# Interface substitutions in a minibinder against valyl-tRNA synthetase

The starting design was a helical minibinder of 94 residues that lay with its first and third helices against valyl-tRNA synthetase from Actinomycetes, or possibly a single domain of that enzyme. All structures and outcomes were computed predictions, and none was tested experimentally.

Target sequence: MSFQAYLDTIEEKTGLTPRQLIEIAQSRGYDDASVKAGVILDWLKADYGLGRGHGMALVHVIKRGPQIDAKHVGTTGSHSDESDVLWLDGKATKPA

Starting design: SREFRRAIRALERVIEQAERLLKRAKTRRARRRVRRLIVRRFKQMVRRILRLRSRAGRRQLLLFAIIMLGYLMQDAFGDPAQLARDMQVVFGGV

Predicted complex (target, then binder):
């Protein structure tokens, strides 16, 4: 189970790709740094039935993009050159 | 894995409880009490994550916990210096 698996589950639950959901969020202005995560989470729960765990994964991608920054863990020096890039365009189009 | 999914659900429950408690916490003292509870619950969760067998699973769950705690606490308290201290308490030494 991974961060990408969370996005895949969101797609399974909603019928929308993460990119489609991000585009809708952007049309609502939710990529703005001033918008509280709780506002976005409430929208995702209300409109898509997403729990806070799955919702928080989308909040991160909405605000920070597909790049996972490993600097947040206590081993930032050893992981600063590595990055996980999330696939946003749906499970069917994932690279092999 | 079943163990990974249980950890995720436990983390989600901590977040939901925190949000409910913050909604009701009207005084500075009550809000500080909720902040300390959140820190304690996330620290407990990190200990649980560290016992998982999968190294990749541990890494991903720790990243998730960092993200969740960061947004939850910034939303609720808007205090970057305190958040940095709380992050050190929860994730320090990991």
């Amino acid at each position: 189970m991974s961060f990408q698996a969370y996005l895949d589950t969101i797609e399974e639950k909603t019928g929308l790709t993460p990119r489609q959901l991000i585009e809708i969020a952007q049309s609502r202005g939710y990529d703005d740094a001033s918008v509280k995560a709780g506002v976005i989470l409430d929208w995702l729960k209300a409109d898509y039935g997403l729990g806070r765990g799955h919702g928080m994964a989308l909040v991160h991608v909405i605000k920070r993009g597909p790049q996972i920054d490993a600097k947040h863990v206590g081993t930032t020096g050893s992981h600063s050159d590595e990055s996980d890039v999330l696939w946003l365009d749906g499970k069917a189009t994932k690279p092999a | 894995s079943r163990e990974f999914r249980r950890a995720i659900r436990a983390l989600e429950r901590v977040i939901e409880q925190a949000e409910r408690l913050l909604k009701r916490a009207k005084t500075r003292r009550a809000r500080r009490r909720v902040r300390r509870l959140i820190v304690r619950r996330f620290k407990q969760m990190v200990r649980r994550i560290l016992r998982l067998r999968s190294r990749a699973g541990r890494r991903q769950l720790l990243l998730f916990a960092i993200i969740m705690l960061g947004y939850l606490m910034q939303d609720a308290f808007g205090d970057p210096a305190q958040l940095a201290r709380d992050m050190q308490v929860v994730f320090g030494g990991v």

Binder helix 3 supplied most of the interface. Its F64, I67, M68 and Y71 covered a largely helical surface that included target F3, Y6, M56, A57 and H60, while its D75 reached the backbone of target A37 and G38. Binder helix 1 ran from target M1 past Y6 and G53 to R52. Each candidate was made from the running best and ranked against it.

## Contacts along helices 1 and 3

The predicted binding outcome for E19L/F64W, relative to the starting design, was a loss. Binder E19 had formed a salt bridge with target R52, and binder F64 had rested against target F3, Y6 and A57. The candidate could not be placed reliably on the target. Either the missing charge or the bulk of tryptophan could have been responsible.

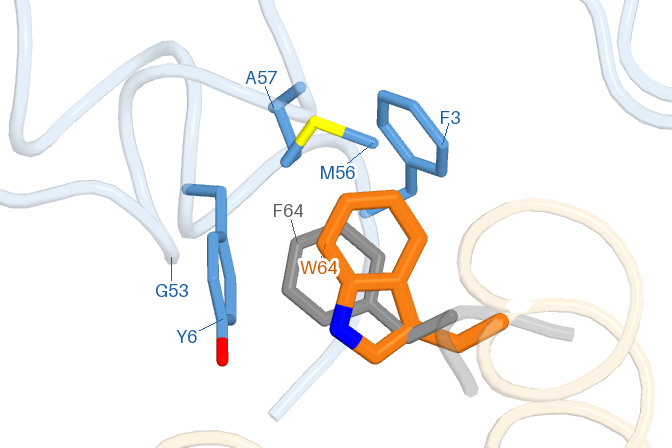
F64W is shown near target F3, Y6 and A57, with the old side chain in gray, the new one in orange and target residues in blue. These views use one predicted model apiece and draw its polar contacts as dashes; only those that persist from model to model count as bonds in the text.

When the binder took on F4L/Y71Q, the result was a loss of predicted binding. Binder F4 had touched target M1, whereas binder Y71 had spanned target A37, M56, V59, H60 and K63. No dependable arrangement emerged for the candidate. Removal of the broadly engaged tyrosine ring seemed the likelier cause, although the substitutions were not separated.

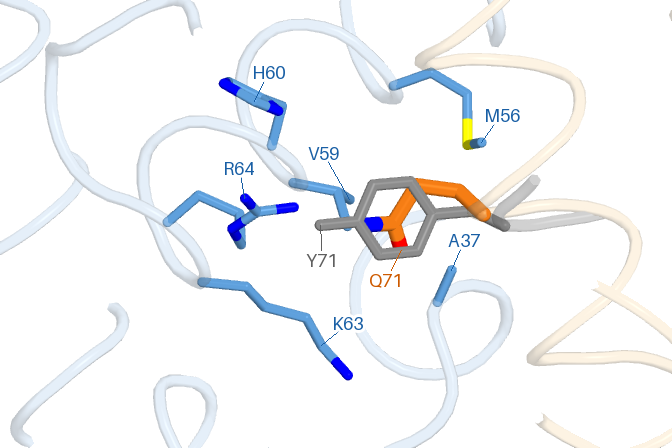
Y71Q is shown among target A37, M56, V59, H60 and K63.

Modelled binding deteriorated after M68N/D75L. Binder M68 had lain against target M56, and binder D75 had hydrogen-bonded to the backbone of target A37 and G38. The new complex was uncertain. One substitution put a polar amide at a hydrophobic contact and the other removed a hydrogen-bond acceptor, so both were plausible liabilities.

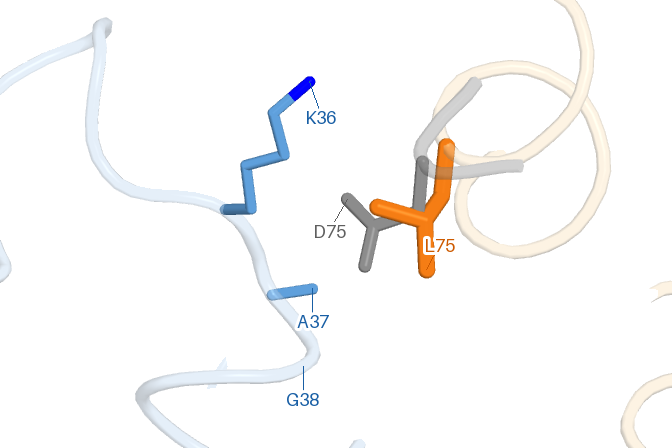
D75L is shown beside target K36, A37 and G38.

Incorporating I8F left predicted affinity about the same. The phenylalanine kept the isoleucine's contact with target Y6 and added target G53, while binder F4 also reached target Y6. Elsewhere, binder R59 lost its salt bridge to target D84, and binder E19 and I67 lost packing against target R52 and F3, respectively. These changes may have offset one another, and the substitution was not retained.

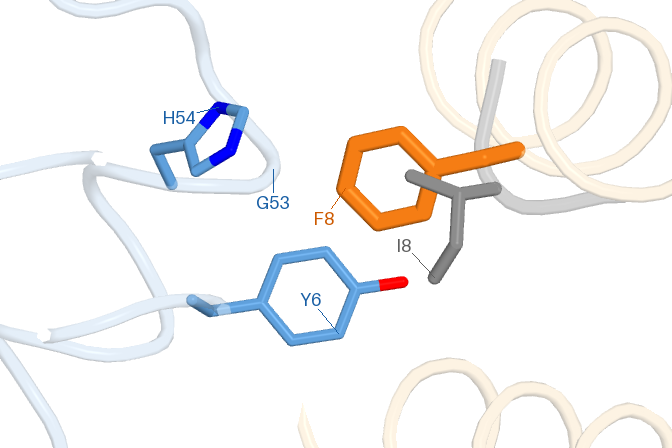
I8F is shown with target Y6, G53 and H54.

For F4W/L63Q, the computed outcome was neither a gain nor a loss. Binder position 4 exchanged target M1 for S2, and position 63 exchanged target V73 for I68. Each new side chain thus found another partner, which may explain why the pair was tolerated. The starting design remained the running best.

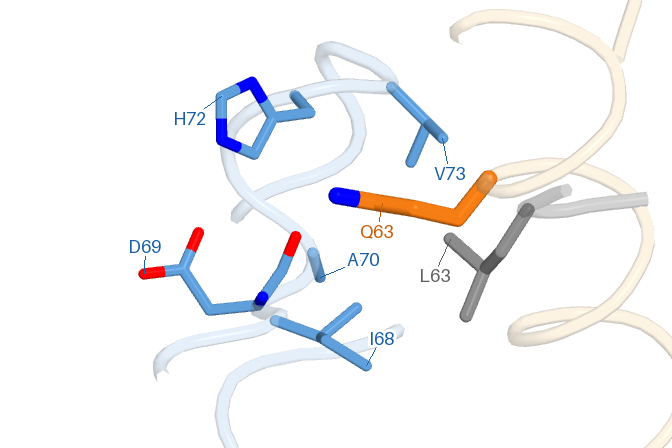
L63Q is shown near target I68, H72 and V73.

With F64L/I66R, the binder showed a large improvement in predicted binding. Leucine at position 64 kept target Y6 and A57, gave up F3 and reached G53. Arginine at position 66 kept target V73 but not H72. The binder also resettled, gaining contacts from its F4 and Q60 to target Y6 and from its E12 to target R52, while leaving target M1 and loosening the contact of its I8 with target Y6.

Glycine and alanine present a shallow surface, and a smaller hydrophobic side chain may have let the helix sit more snugly over it. This candidate alone could not divide the credit, and both substitutions were carried forward in the new running best.

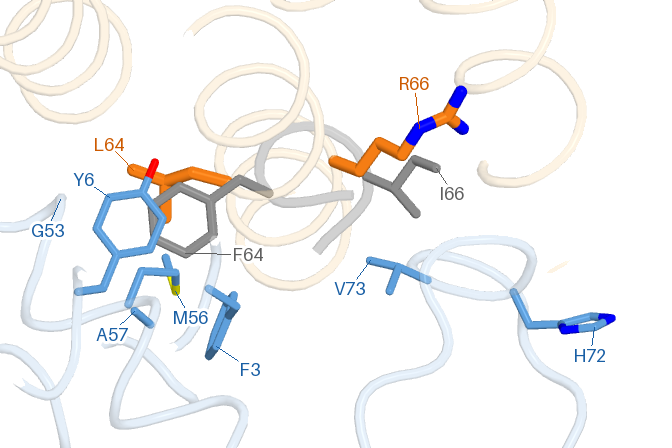
F64L and I66R are shown with target F3, Y6, G53, A57, H72 and V73.

## Backbone contacts and the end of helix 3

Predicted binding deteriorated sharply after F77Y. Binder F77 had made no consistent contact with the target, and the tyrosine candidate could not be positioned with confidence. The contacts did not explain this result, although the added hydroxyl might have disturbed the binder's own packing.

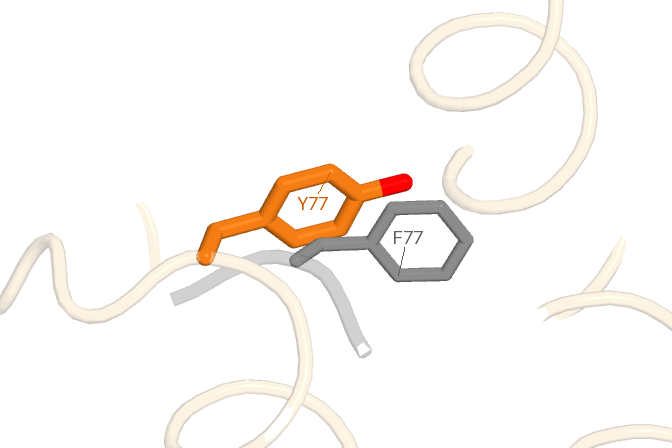
F77Y is shown with no target residue close enough to be drawn.

Incorporating E12A greatly reduced predicted affinity. Binder E12 had lain against target R52 and G53 and hydrogen-bonded to the G53 backbone. With alanine, no reliable binding mode was found. A methyl group can neither reach as far nor accept a hydrogen bond, suggesting that the glutamate helped to anchor helix 1.

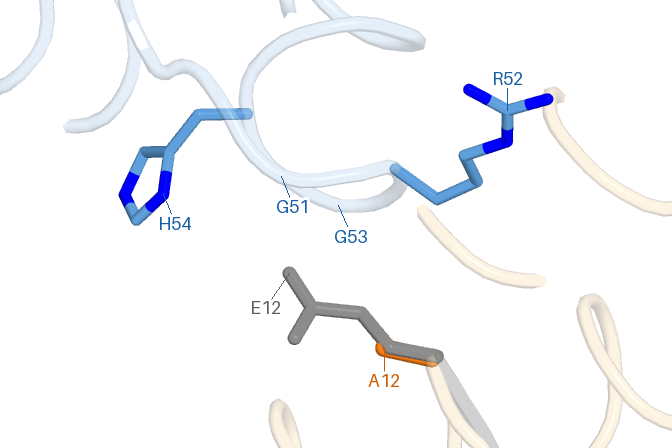
E12A is shown near target R52, G53 and H54, with the candidate laid onto the earlier design's pose.

The computed outcome for D75I, against the running best, was a large loss. The aspartate had hydrogen-bonded to the backbone of target A37 and G38, whereas isoleucine only rested against them. The binder moved, and its E12 lost the hydrogen bond to target G53. Backbone amides near the start of a helix often favor a carboxylate partner, a role that a hydrocarbon presumably could not fill.

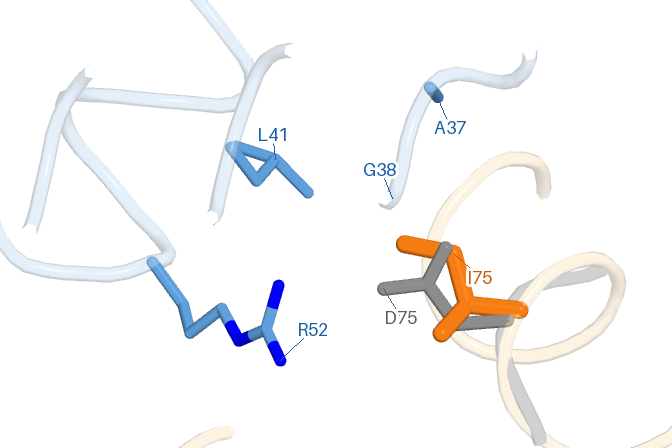
D75I is shown near target A37, G38 and L41, with the old binder laid onto the new pose.

## Helix 3 and the adjoining helix 4

When the binder took on M68E/P80I, predicted binding fell steeply. Binder M68 had contacted target M56, while binder P80, in helix 4, had no regular partner on the target. The candidate's placement was unresolved. A charge beside a methionine may have been costly, but replacing proline could also have altered the binder's shape.

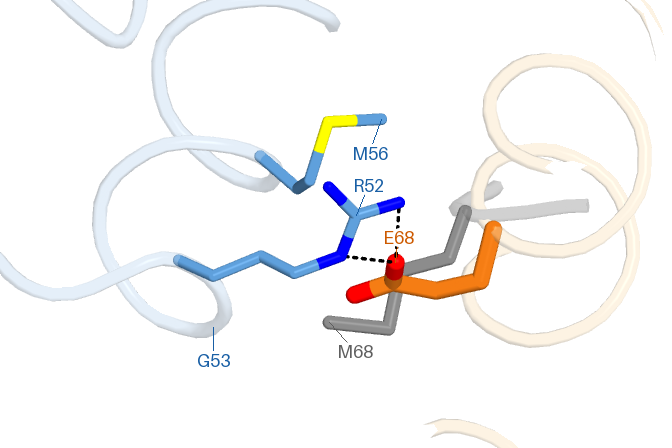
M68E is shown with target R52, G53 and M56.

Modelled binding deteriorated markedly after L63Y/M68V. Binder L63 had touched target F3 and V73. Tyrosine reached target F3, H60, I68, D69 and H72 and hydrogen-bonded to H60, while valine at position 68 kept target M56. However, the binder was displaced, and its E12 lost both target R52 and the hydrogen bond to target G53. The wider local contact apparently did not compensate, though neither substitution could be blamed alone.

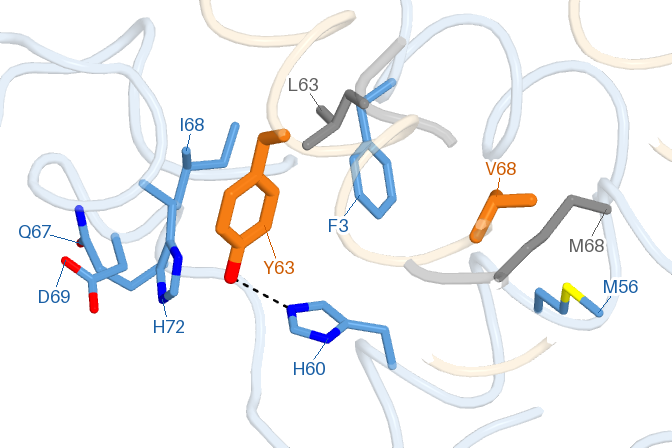
L63Y and M68V are shown with target F3, M56, H60, I68, D69 and H72.

Incorporating R66Y did not appreciably alter predicted affinity. Tyrosine kept the arginine's contact with target V73 and added H72, while binder I67 lost contact with target M56 and V73. The ring appeared to redistribute packing without improving it, and the running best kept R66.

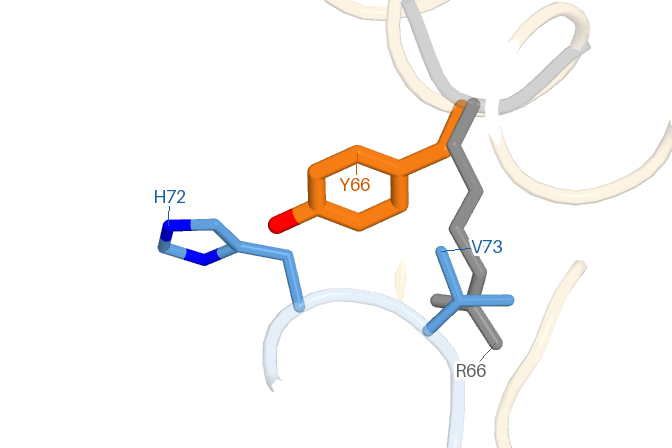
R66Y is shown beside target H72 and V73.

## Acidic side chains on helices 3 and 1

The predicted outcome for D75L was a large loss. Leucine touched target L41 in place of the aspartate's contacts with target K36, A37 and G38. The binder changed position, and the hydrogen bond from its E12 to target G53 was again lost. Together with D75I, this suggested that the site needed hydrogen bonding more than hydrophobic contact.

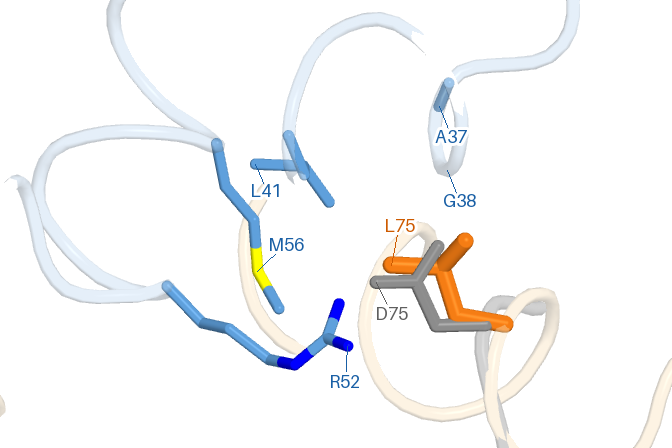
D75L is shown near target A37, G38 and L41, with the old binder laid onto the new pose.

Giving the binder E19L resulted in a severe loss of predicted binding. The glutamate had formed a salt bridge with target R52, and the leucine candidate yielded no trustworthy complex. Made here without F64W, the substitution pointed to this charge pair as an important restraint on helix 1.

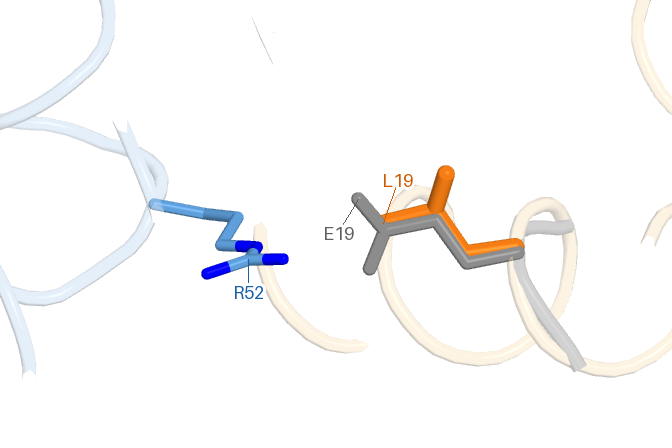
E19L is shown beside target R52, with the candidate laid onto the earlier design's pose.

## The surfaces around target Y6 and V73

Predicted binding improved after I8F. In the running best, binder I8 had only grazed target Y6, G53 and H54, whereas phenylalanine made full contact with them. The gain came despite lost contacts from binder F4 to target Y6 and from binder E12 to target R52, and a lost backbone hydrogen bond between binder D75 and target K36.

The same substitution had been neutral in the starting design, so the larger ring may have filled space that opened when the binder resettled with F64L/I66R. This candidate became the running best.

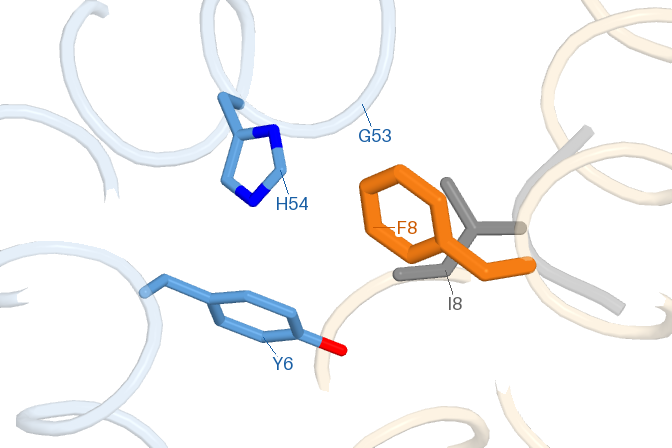
I8F is shown against target Y6, G53 and H54.

Incorporating R66I left computed affinity essentially unchanged. Arginine had only brushed target V73, and the restored isoleucine sat more closely against it, but the running best was kept. Because this reversal had no evident cost, F64L was the probable source of the earlier joint gain.

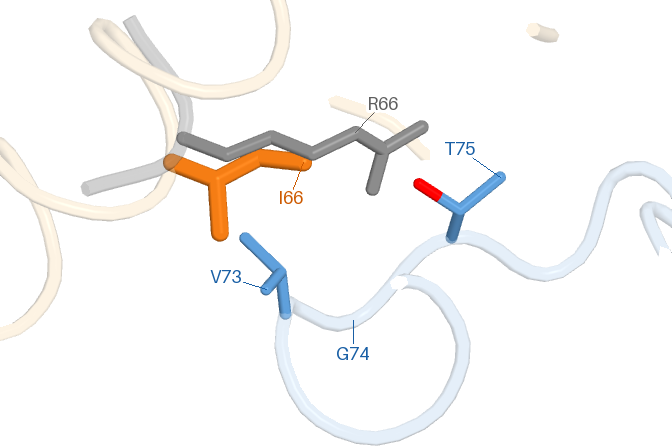
R66I is shown near target V73, G74 and T75.

For R66L, predicted binding was on a par with the running best. Leucine also turned the arginine's marginal contact with target V73 into closer packing, which suggested that this contact contributed little. The substitution was not carried forward.

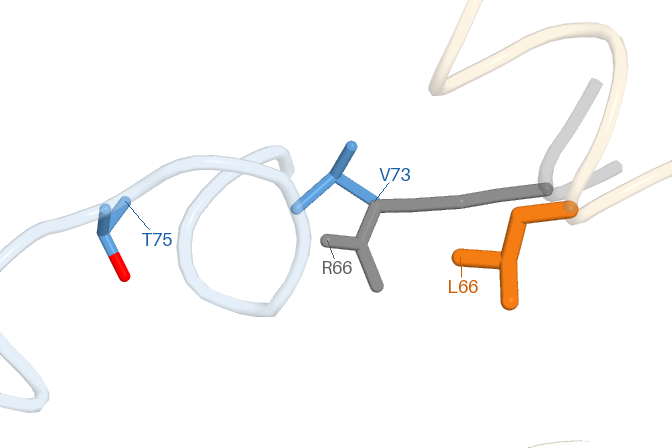
R66L is shown near target V73 and T75.

## The interface as a whole

The best design overall carried I8F/F64L/I66R. It ranked far above the starting design in predicted binding, and its interface was modelled with confidence.

Final design: SREFRRAFRALERVIEQAERLLKRAKTRRARRRVRRLIVRRFKQMVRRILRLRSRAGRRQLLLLARIMLGYLMQDAFGDPAQLARDMQVVFGGV

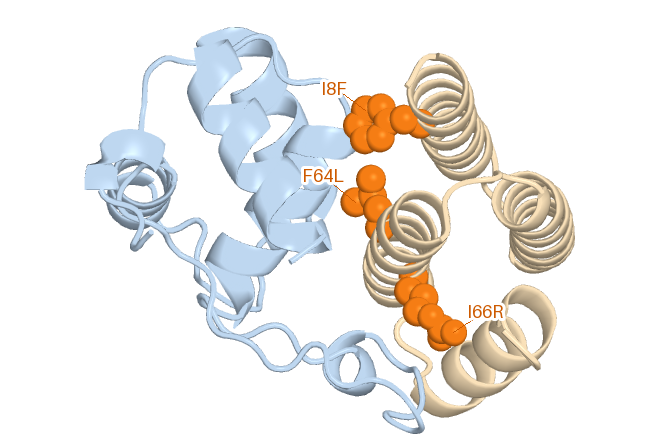
The whole final complex is shown with the target in pale blue, the binder in pale orange and the side chains that differ from the start as orange spheres.

The predictions favored a hydrophobic center with side chains sized to the target surface. Leucine suited binder position 64, over target Y6, G53 and A57, better than an aromatic ring did, and phenylalanine at position 8 helped in that setting. Binder I67, M68 and Y71 completed the patch around target M56 and H60. The case for a nonpolar residue at 68 and an aromatic one at 71 rested on paired substitutions, and position 67 was never varied.

Around this center, the predictions favored acidic anchors: binder E12 at the backbone of target G53, binder E19 opposite target R52, and binder D75 at the backbone of target A37. Binder position 66 was permissive, accepting arginine, tyrosine, isoleucine or leucine. The changes to avoid were nonpolar replacements of the acidic anchors, tyrosine in place of binder F77, and added local contact that came at the expense of an anchor elsewhere.